The starting design is a 119-residue nanobody (VHH) that sits against the strands and adjoining loops of a polyketide cyclase from Micromonosporaceae.

Target sequence: MIHPWAGHGVSWARRDTYRSDVTQPRAESSMHAEALIAASPQQVYTHLVDVARWPDWVPGVRATRVPGGIRLGAEFEVEMYGARLEAVVTEYEPDTRFGWIGSSVDLSIYQAWILVPVAPGTHVIAKKVERELTTVLMRNSPAEEIYYAHQDTLLRLKQRAEGVAPSA

Starting nanobody: EVQLVESGGGLVQPGRSLTLSCAASGFTVSLNIMGWYRQAPGKQRELVAAILASIINYADSVKGRFTISRDNAKNSIYLQMNSLRPEDTALYYCARDNFDNDSGEPFYWGQGTQVTVSS

Computed backbone of the complex, before any changes:
Amino acid sequence: MIHPWAGHGVSWARRDTYRSDVTQPRAESSMHAEALIAASPQQVYTHLVDVARWPDWVPGVRATRVPGGIRLGAEFEVEMYGARLEAVVTEYEPDTRFGWIGSSVDLSIYQAWILVPVAPGTHVIAKKVERELTTVLMRNSPAEEIYYAHQDTLLRLKQRAEGVAPSA
Amino acid sequence: EVQLVESGGGLVQPGRSLTLSCAASGFTVSLNIMGWYRQAPGKQRELVAAILASIINYADSVKGRFTISRDNAKNSIYLQMNSLRPEDTALYYCARDNFDNDSGEPFYWGQGTQVTVSS
């Protein structure tokens, strides 16, 4: 389903599933977004992997802690949606692919980005999977902000990479 | 080809210890959510312990008694089980949790190794 945000050059889809193959069943939400960004893959990737600056532009991210450089297997912390996640970079190919998995007691997030060069810019494909071990935080968050956060992140990446300041 | 091979199960008396091992091939354990699960007769399979990089989570029933660990050079995970109780009797599975679910399978399971705690 194409969301009303599609008019901003971002397309988006969401799927929810319920997994019951273990005694503690869990809800998962899978979100997909795509955009064309008028910047080179290197320019887009530089912003994407600068985890220390995510609080400046990524919706819902309040803080990060990045004790080392970002590379495959790097560990970092991110505070988002009212949860503190411990995270590891699980996919890392410069200018092409970036992915991470983060977890807290109640929330786990997988996020991955694929960058494909297209003249004169970059086709960005973004995927996020969220998994709740309980129903507390994610179900109590503002539905609009959480529900659309993935595509809003991609719109913010587009604005940042193209040199457009976001609205306050 | 993804493979998970568990070993180390057996019959032990209450209060004793066992170490379970899981050798993985076809993927890198340190970049995936790995875990130990168990299924007692007539029960559903339940999480015992999970590990992702330095992030570890235990079921409440095993906290302080069981320890999950990983050896990256051997691409293996382990479960040290101390102070075993009859309630720990189960078939223990090593698993990769396919969080991204791109394969369509929620988990890749090993064959399981039996742990029996009995007088």
């Amino acid at each position: 389903m194409i969301h009303p945000w599609a008019g901003h050059g971002v397309s988006w889809a969401r799927r929810d599933t319920y997994r019951s193959d273990v005694t503690q069943p869990r809800a998962e939400s899978s979100m997909h977004a795509e955009a064309l960004i008028a910047a080179s893959p290197q320019q887009v990737y530089t912003h994407l992997v600068d985890v220390a600056r995510w609080p400046d532009w990524v919706p819902g991210v309040r803080a990060t802690r990045v004790p080392g450089g970002i590379r495959l297997g790097a560990e970092f912390e991110v505070e988002m949606y009212g949860a503190r996640l411990e995270a590891v970079v699980t996919e890392y190919e410069p200018d092409t692919r970036f992915g991470w998995i983060g977890s807290s007691v109640d929330l786990s997030i997988y996020q991955a980005w694929i960058l494909v060069p297209v003249a004169p810019g970059t086709h960005v494909i973004a995927k996020k999977v969220e998994r709740e071990l309980t129903t507390v935080l994610m179900r109590n968050s503002p539905a609009e902000e959480i529900y659309y956060a993935h595509q809003d992140t991609l719109l913010r990446l587009k604005q940042r990479a193209e040199g457009v300041a976001p609205s306050a | 080809e993804v493979q998970l091979v568990e070993s180390g199960g057996g019959l032990v008396q209450p209060g004793r210890s066992l170490t379970l091992s899981c050798a993985a091939s076809g993927f890198t354990v340190s970049l995936n959510i790995m875990g130990w699960y168990r299924q007692a007769p007539g029960k559903q399979r339940e999480l015992v312990a999970a590990i992702l990089a330095s992030i570890i989570n235990y079921a409440d029933s095993v906290k302080g008694r069981f320890t999950i660990s990983r050896d990256n050079a051997k691409n293996s995970i382990y479960l040290q089980m101390n102070s075993l109780r009859p309630e720990d009797t189960a078939l223990y599975y090593c698993a990769r949790d396919n969080f991204d679910n791109d394969s369509g399978e929620p988990f890749y399971w090993g064959q399981g190794t039996q742990v029996t705690v009995s007088s």

Numbering runs sequentially along each chain and follows no antibody scheme. In CDR3, Phe99 lies on a strand surface around target Ile101, Tyr110 and Val129, while Phe107 rests against target Asp21 and Val22. Nearby binder aspartates form salt bridges. CDR1 reaches target Leu72, CDR2 meets target Glu75, Glu86 and Val88, and the framework runs beside target Val22 and Thr23. None of these binders was made or tested; all structures and binding effects are computed.

The first step, F107D, reads as a large loss for predicted binding. Phe107 lies against target Asp21 and Val22, whereas the aspartate variant cannot be placed reliably. Removing a hydrophobic ring and putting a negative charge near Asp21 are both plausible causes. The start remains the working design.

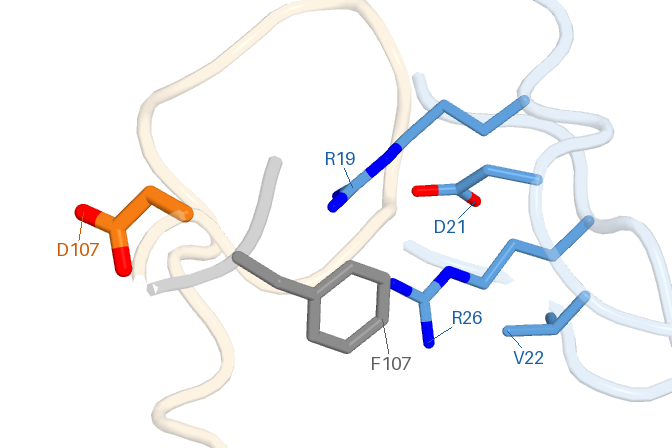
F107D laid onto the earlier pose, with the old side chain gray, the new one orange, and target Arg19, Asp21, Val22 and Arg26 blue. Only one of the repeated predictions is pictured each time, with dashes for its possible hydrogen bonds; the discussion ignores those that don't recur across predictions.

The expected consequence of P106F is roughly preserved binding. The phenylalanine keeps proline's contact with target Arg19, adds a backbone hydrogen bond to it and reaches target Glu28. Elsewhere, binder Asn98 gains a hydrogen bond to target Arg131, and binder Glu46 leaves target Thr23. With no net benefit, the substitution is set aside.

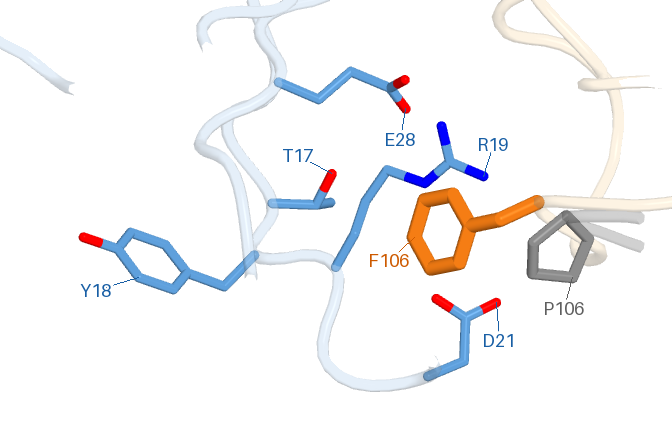
P106F with target Thr17, Tyr18, Arg19, Asp21 and Glu28.

Should P106A be made instead, recognition of the target is predicted to improve. Proline rests on target Arg19, while alanine only grazes it and Asp21, so contacts do not explain the gain. CDR3 may prefer a residue here that is neither constrained nor bulky. Ala106 enters the working design.

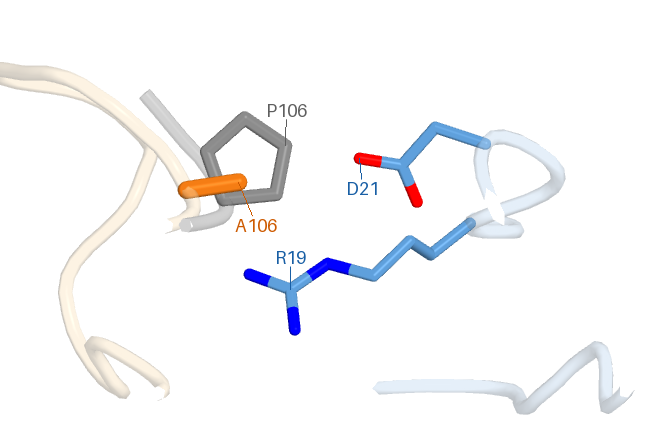
P106A with target Arg19 and Asp21.

Compared with the working design, F99W ranks lower for predicted binding. Both rings touch target Ile101, Ser108, Ile109, Tyr110, Val129 and Arg131. The larger indole finds no new partner and perhaps fits the same space less comfortably, so Phe99 stays.

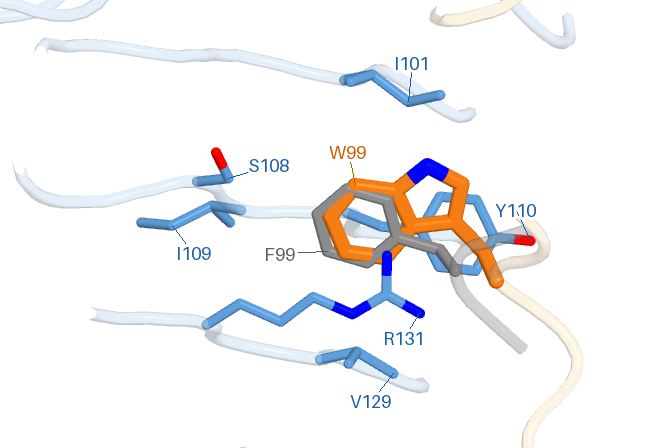
F99W among target Ile101, Ser108, Ile109, Tyr110, Val129 and Arg131.

For F99V, the computed verdict is destabilizing for binding. Valine still touches target Ile101, Tyr110 and Arg131 but no longer reaches Ser108, Ile109 or Val129, and binder Asp97 loses its salt bridge to target Arg26. Valine seems too small to fill the site and is not kept.

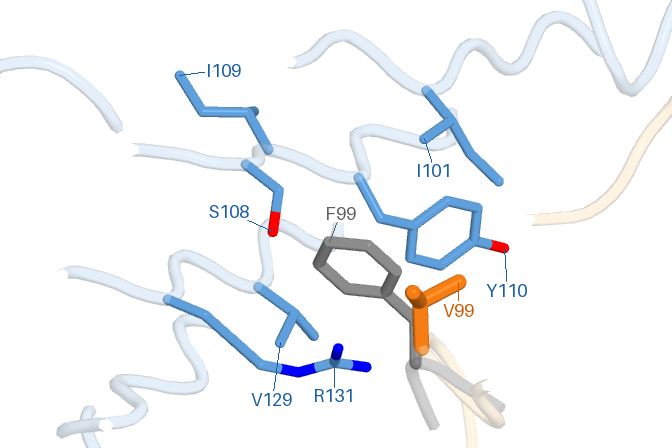
F99V among target Ile101, Ser108, Ile109, Tyr110, Val129 and Arg131.

In CDR1, L31F amounts to a large loss for modelled binding. Leucine contacts target Leu72 and Thr90; phenylalanine keeps Leu72 but trades Thr90 for Gly73. A broad, rigid ring may be hard to seat here, and the working design is unchanged.

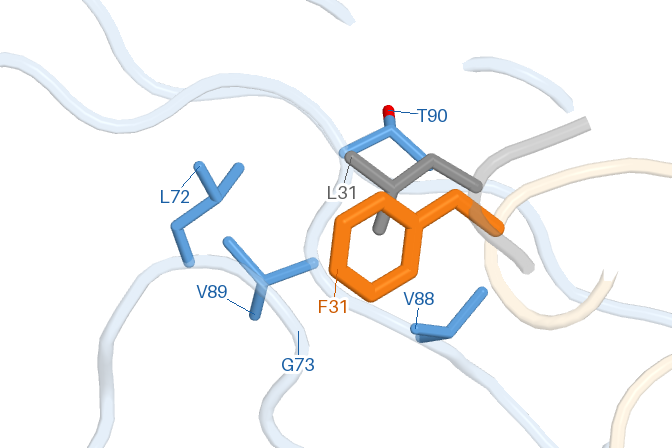
L31F beside target Leu72, Gly73, Val88, Val89 and Thr90.

The predicted consequence of L31M is strengthened binding. Methionine touches target Leu72 and Gly73, just as phenylalanine does, so its advantage may lie in a slim, flexible chain. CDR2 also gains contacts: Leu52 with target Gly102, Ile55 with target Ser104, and Ser54 through a backbone hydrogen bond with target Glu86. Met31 is carried forward.

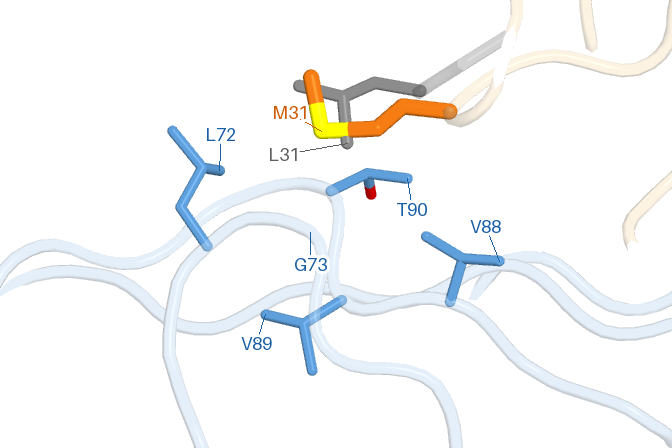
L31M beside target Leu72, Gly73, Val88, Val89 and Thr90.

If N32T is made, recognition is expected to deteriorate sharply. Asparagine only brushes target Ile101, and threonine has no lasting partner. CDR3 picks up contacts with target Glu130 and Tyr110, but its Asn98 loses the backbone hydrogen bond to target Arg131. Asn32 may help shape the binder's loops, and it stays.

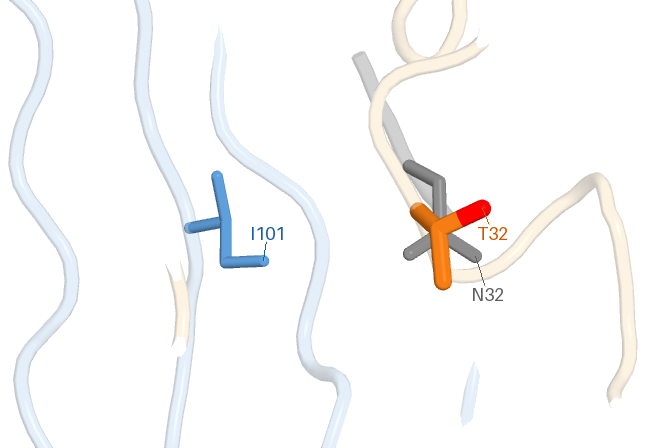
N32T with target Ile101.

Set against the working design, N57I in CDR2 ranks far lower for computed binding. Asparagine skims target Leu133, whereas isoleucine settles on target Val105. Other packing appears too, but binder Ser54 and Asn98 lose their backbone hydrogen bonds to target Glu86 and Arg131, respectively. That trade may be unfavorable, and the substitution is dropped.

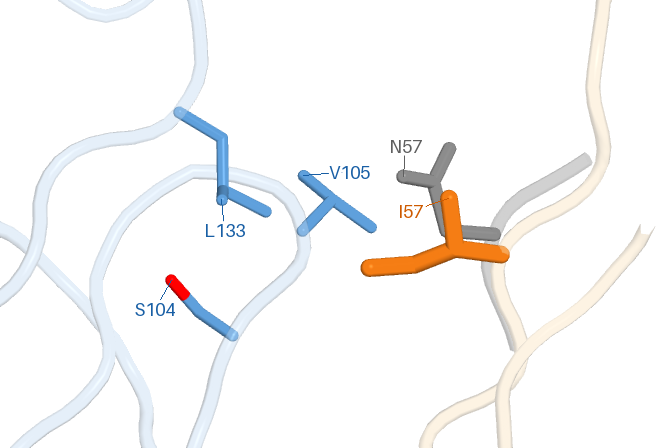
N57I near target Ser104, Val105 and Leu133.

The predicted verdict on S30L is strongly destabilizing for binding. Serine lightly touches target Val88, and leucine holds no contact. The effect seems to pass through CDR2, which gains contacts with target Val88 and Glu75 while Ser54 loses its hydrogen bonds to target Glu86 and Ile55 leaves target Ser104. Ser30 is retained.

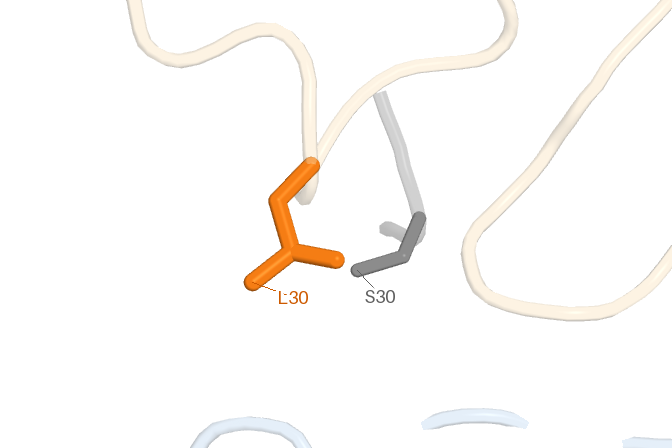
S30L, with no target residue close enough to be drawn.

In CDR2, A53V comes out as a gain for predicted binding. Alanine scarcely reaches target Glu75 and Glu86, while valine sits against both, as well as Ala87 and Val88. Its extra methyl groups probably fill a gap over these strands, where even glutamates offer nonpolar stems. Val53 joins the working design.

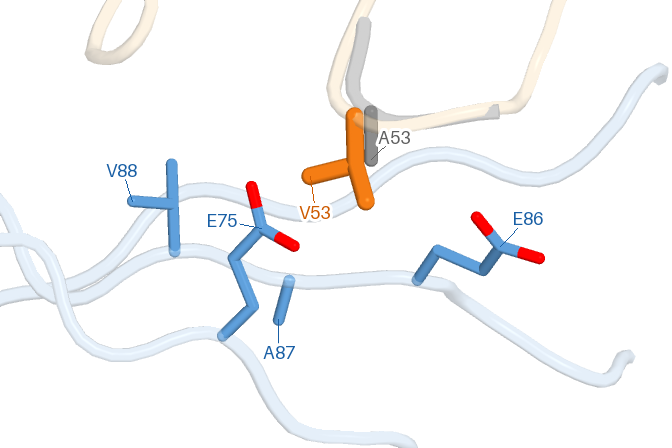
A53V with target Glu75, Glu86, Ala87 and Val88.

The modelled consequence of N57L is essentially unchanged binding. Asparagine now grazes target Val105, and leucine makes no persistent contact. Binder Ala106 gains target Arg19 as binder Ile55 loses target Ser103. Since leucine is tolerated, isoleucine's penalty may come from branching near the backbone rather than from hydrophobicity. Asn57 stays.

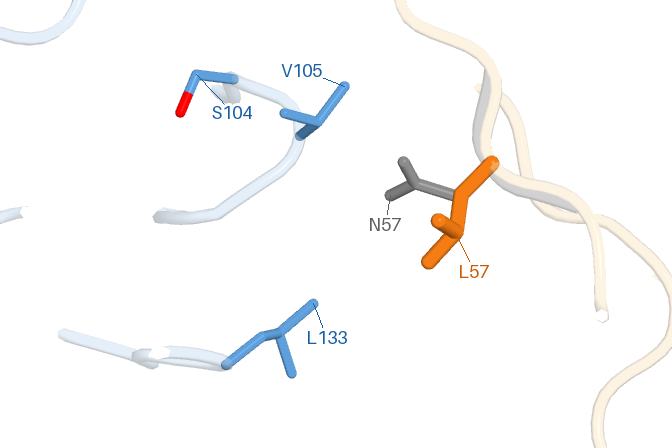
N57L near target Ser104, Val105 and Leu133.

Should F99R be made, recognition is predicted to deteriorate severely. Phenylalanine spans the patch around target Ile101, Tyr110 and Val129, but with arginine no dependable binding arrangement emerges. A positive charge probably suits neither that nonpolar surface nor neighboring target Arg131. The working design keeps Phe99.

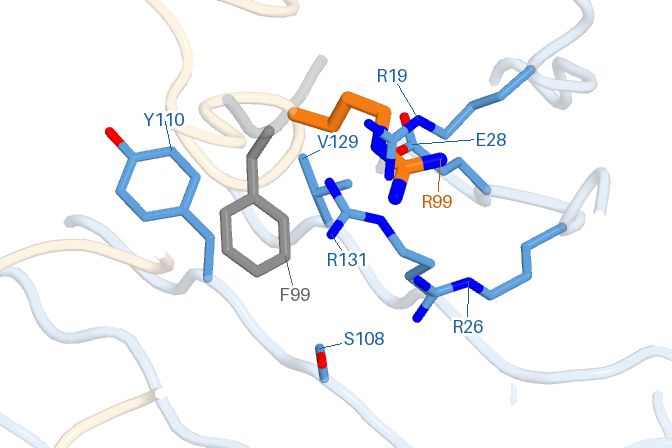
F99R laid onto the earlier pose, with target Arg19, Arg26, Glu28, Ser108, Tyr110, Val129 and Arg131.

Next to the working design, L52Y ranks far lower for predicted binding. Leucine lies along target Ile101, Gly102 and Ser103, whereas the tyrosine variant's placement is uncertain. Its longer, polar-tipped ring may not fit so close to the strand, and it is not adopted.

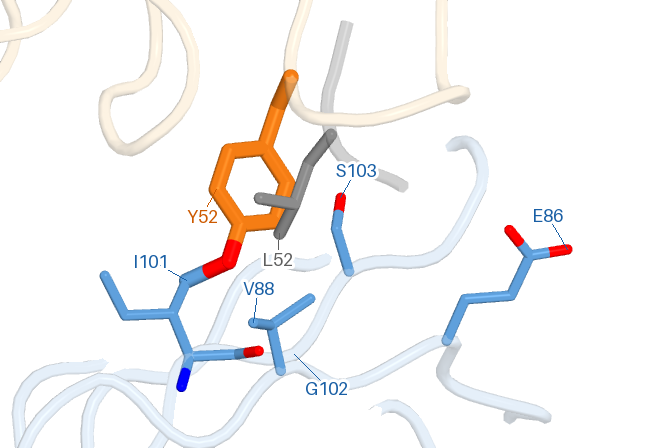
L52Y with target Glu86, Val88, Ile101, Gly102 and Ser103.

For F107D, now tried alongside Met31, Val53 and Ala106, the computed verdict is destabilizing for binding. Aspartate keeps none of the ring's hold on target Asp21 and Val22. Binder Gln44 also loses a hydrogen bond to the target Ser20 backbone, and binder Val53 parts from target Val88. Phe107 stays.

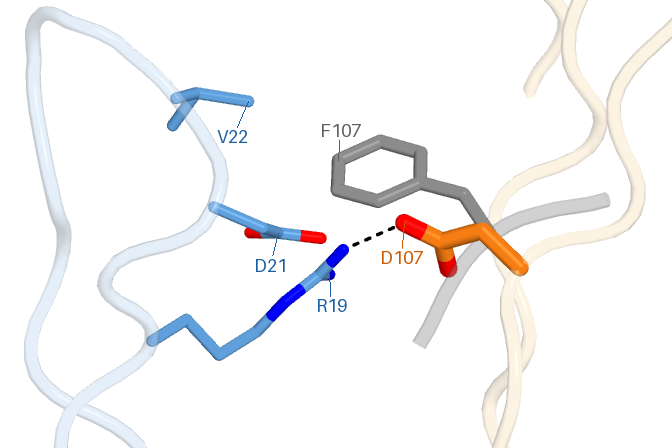
F107D with target Arg19, Asp21 and Val22.

F107N reads as a loss for expected binding. Asparagine only skims target Arg19 and Asp21, and binder Glu46 and Val53 lose target Thr23 and Val88, respectively. Because a neutral replacement also suffers, the missing ring probably matters apart from any charge repulsion. The substitution is discarded.

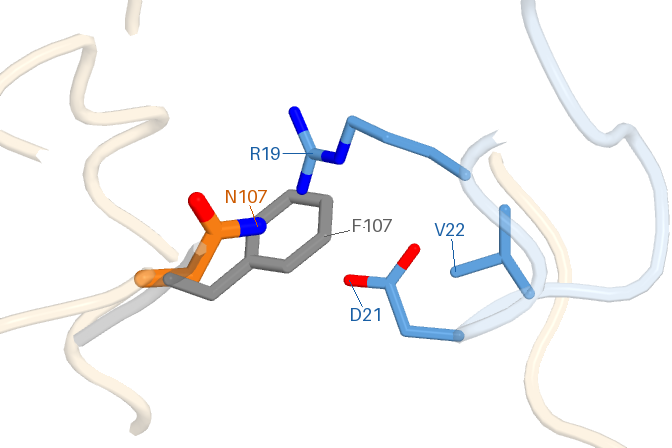
F107N with target Arg19, Asp21 and Val22.

The predicted consequence of I55V is about the same binding. Valine retains isoleucine's contacts with target Glu86, Ser103 and Ser104 and adds Val105, while binder Gln44 loses its bond to target Ser20. Either branched side chain appears adequate, and the working design keeps Ile55.

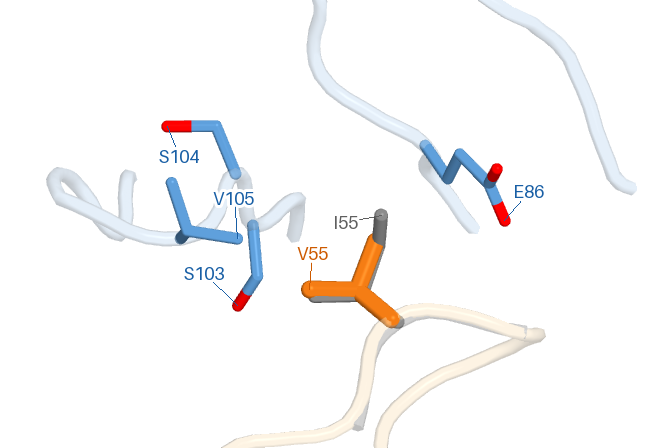
I55V with target Glu86, Ser103, Ser104 and Val105.

With M31N, recognition is expected to deteriorate greatly. Methionine rests on target Leu72, Gly73 and Thr90 at this step, whereas asparagine loses Leu72 and merely brushes Gly73, Val88, Val89, Thr90 and Ile101. The amide is likely too short and polar for this patch, so Met31 remains.

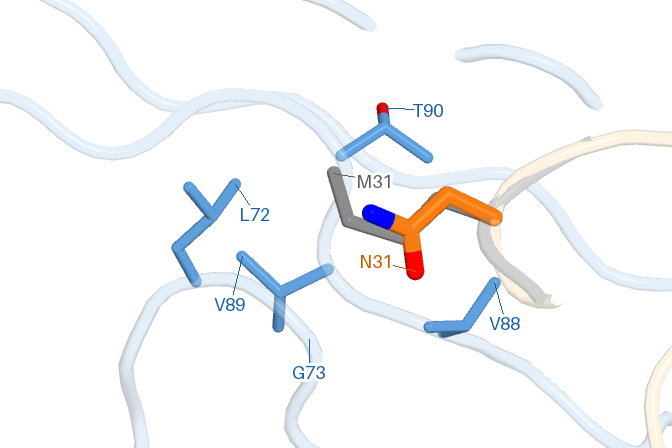
M31N beside target Leu72, Gly73, Val88, Val89 and Thr90.

The best design overall carries L31M, A53V and P106A. Its predicted binding is far better than the start's, and its interface is modelled with confidence.

Final nanobody: EVQLVESGGGLVQPGRSLTLSCAASGFTVSMNIMGWYRQAPGKQRELVAAILVSIINYADSVKGRFTISRDNAKNSIYLQMNSLRPEDTALYYCARDNFDNDSGEAFYWGQGTQVTVSS

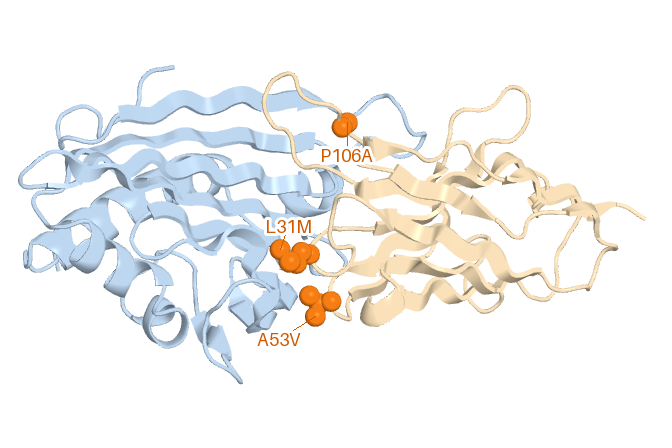
The whole final complex, with the target pale blue, the binder pale orange and the side chains that differ from the start as orange spheres.

Against this target, the predictions favor hydrophobic side chains of closely matched size. In CDR3 they favor phenylalanine at 99, on the patch around target Ile101, Tyr110 and Val129, and at 107, against target Asp21 and Val22, with a small alanine at 106. In CDR1 they favor flexible methionine at 31, beside target Leu72. In CDR2 they favor leucine at 52 along target Ile101 to Ser103, valine at 53 over target Glu86 to Val88, and isoleucine or valine at 55. Around this core, binder Ser54 hydrogen-bonds to target Glu86, and binder Asp97 and Asp100 pair with target Arg131 and Arg15, though no step tests those positions directly.

The predictions argue against larger, smaller or charged residues at binder position 99, short polar ones at 31 and 107, aromatic rings at 31 and 52, and isoleucine at 57. They also favor keeping binder Ser30 and Asn32, which hardly touch the target yet are costly to replace in the substitutions tried.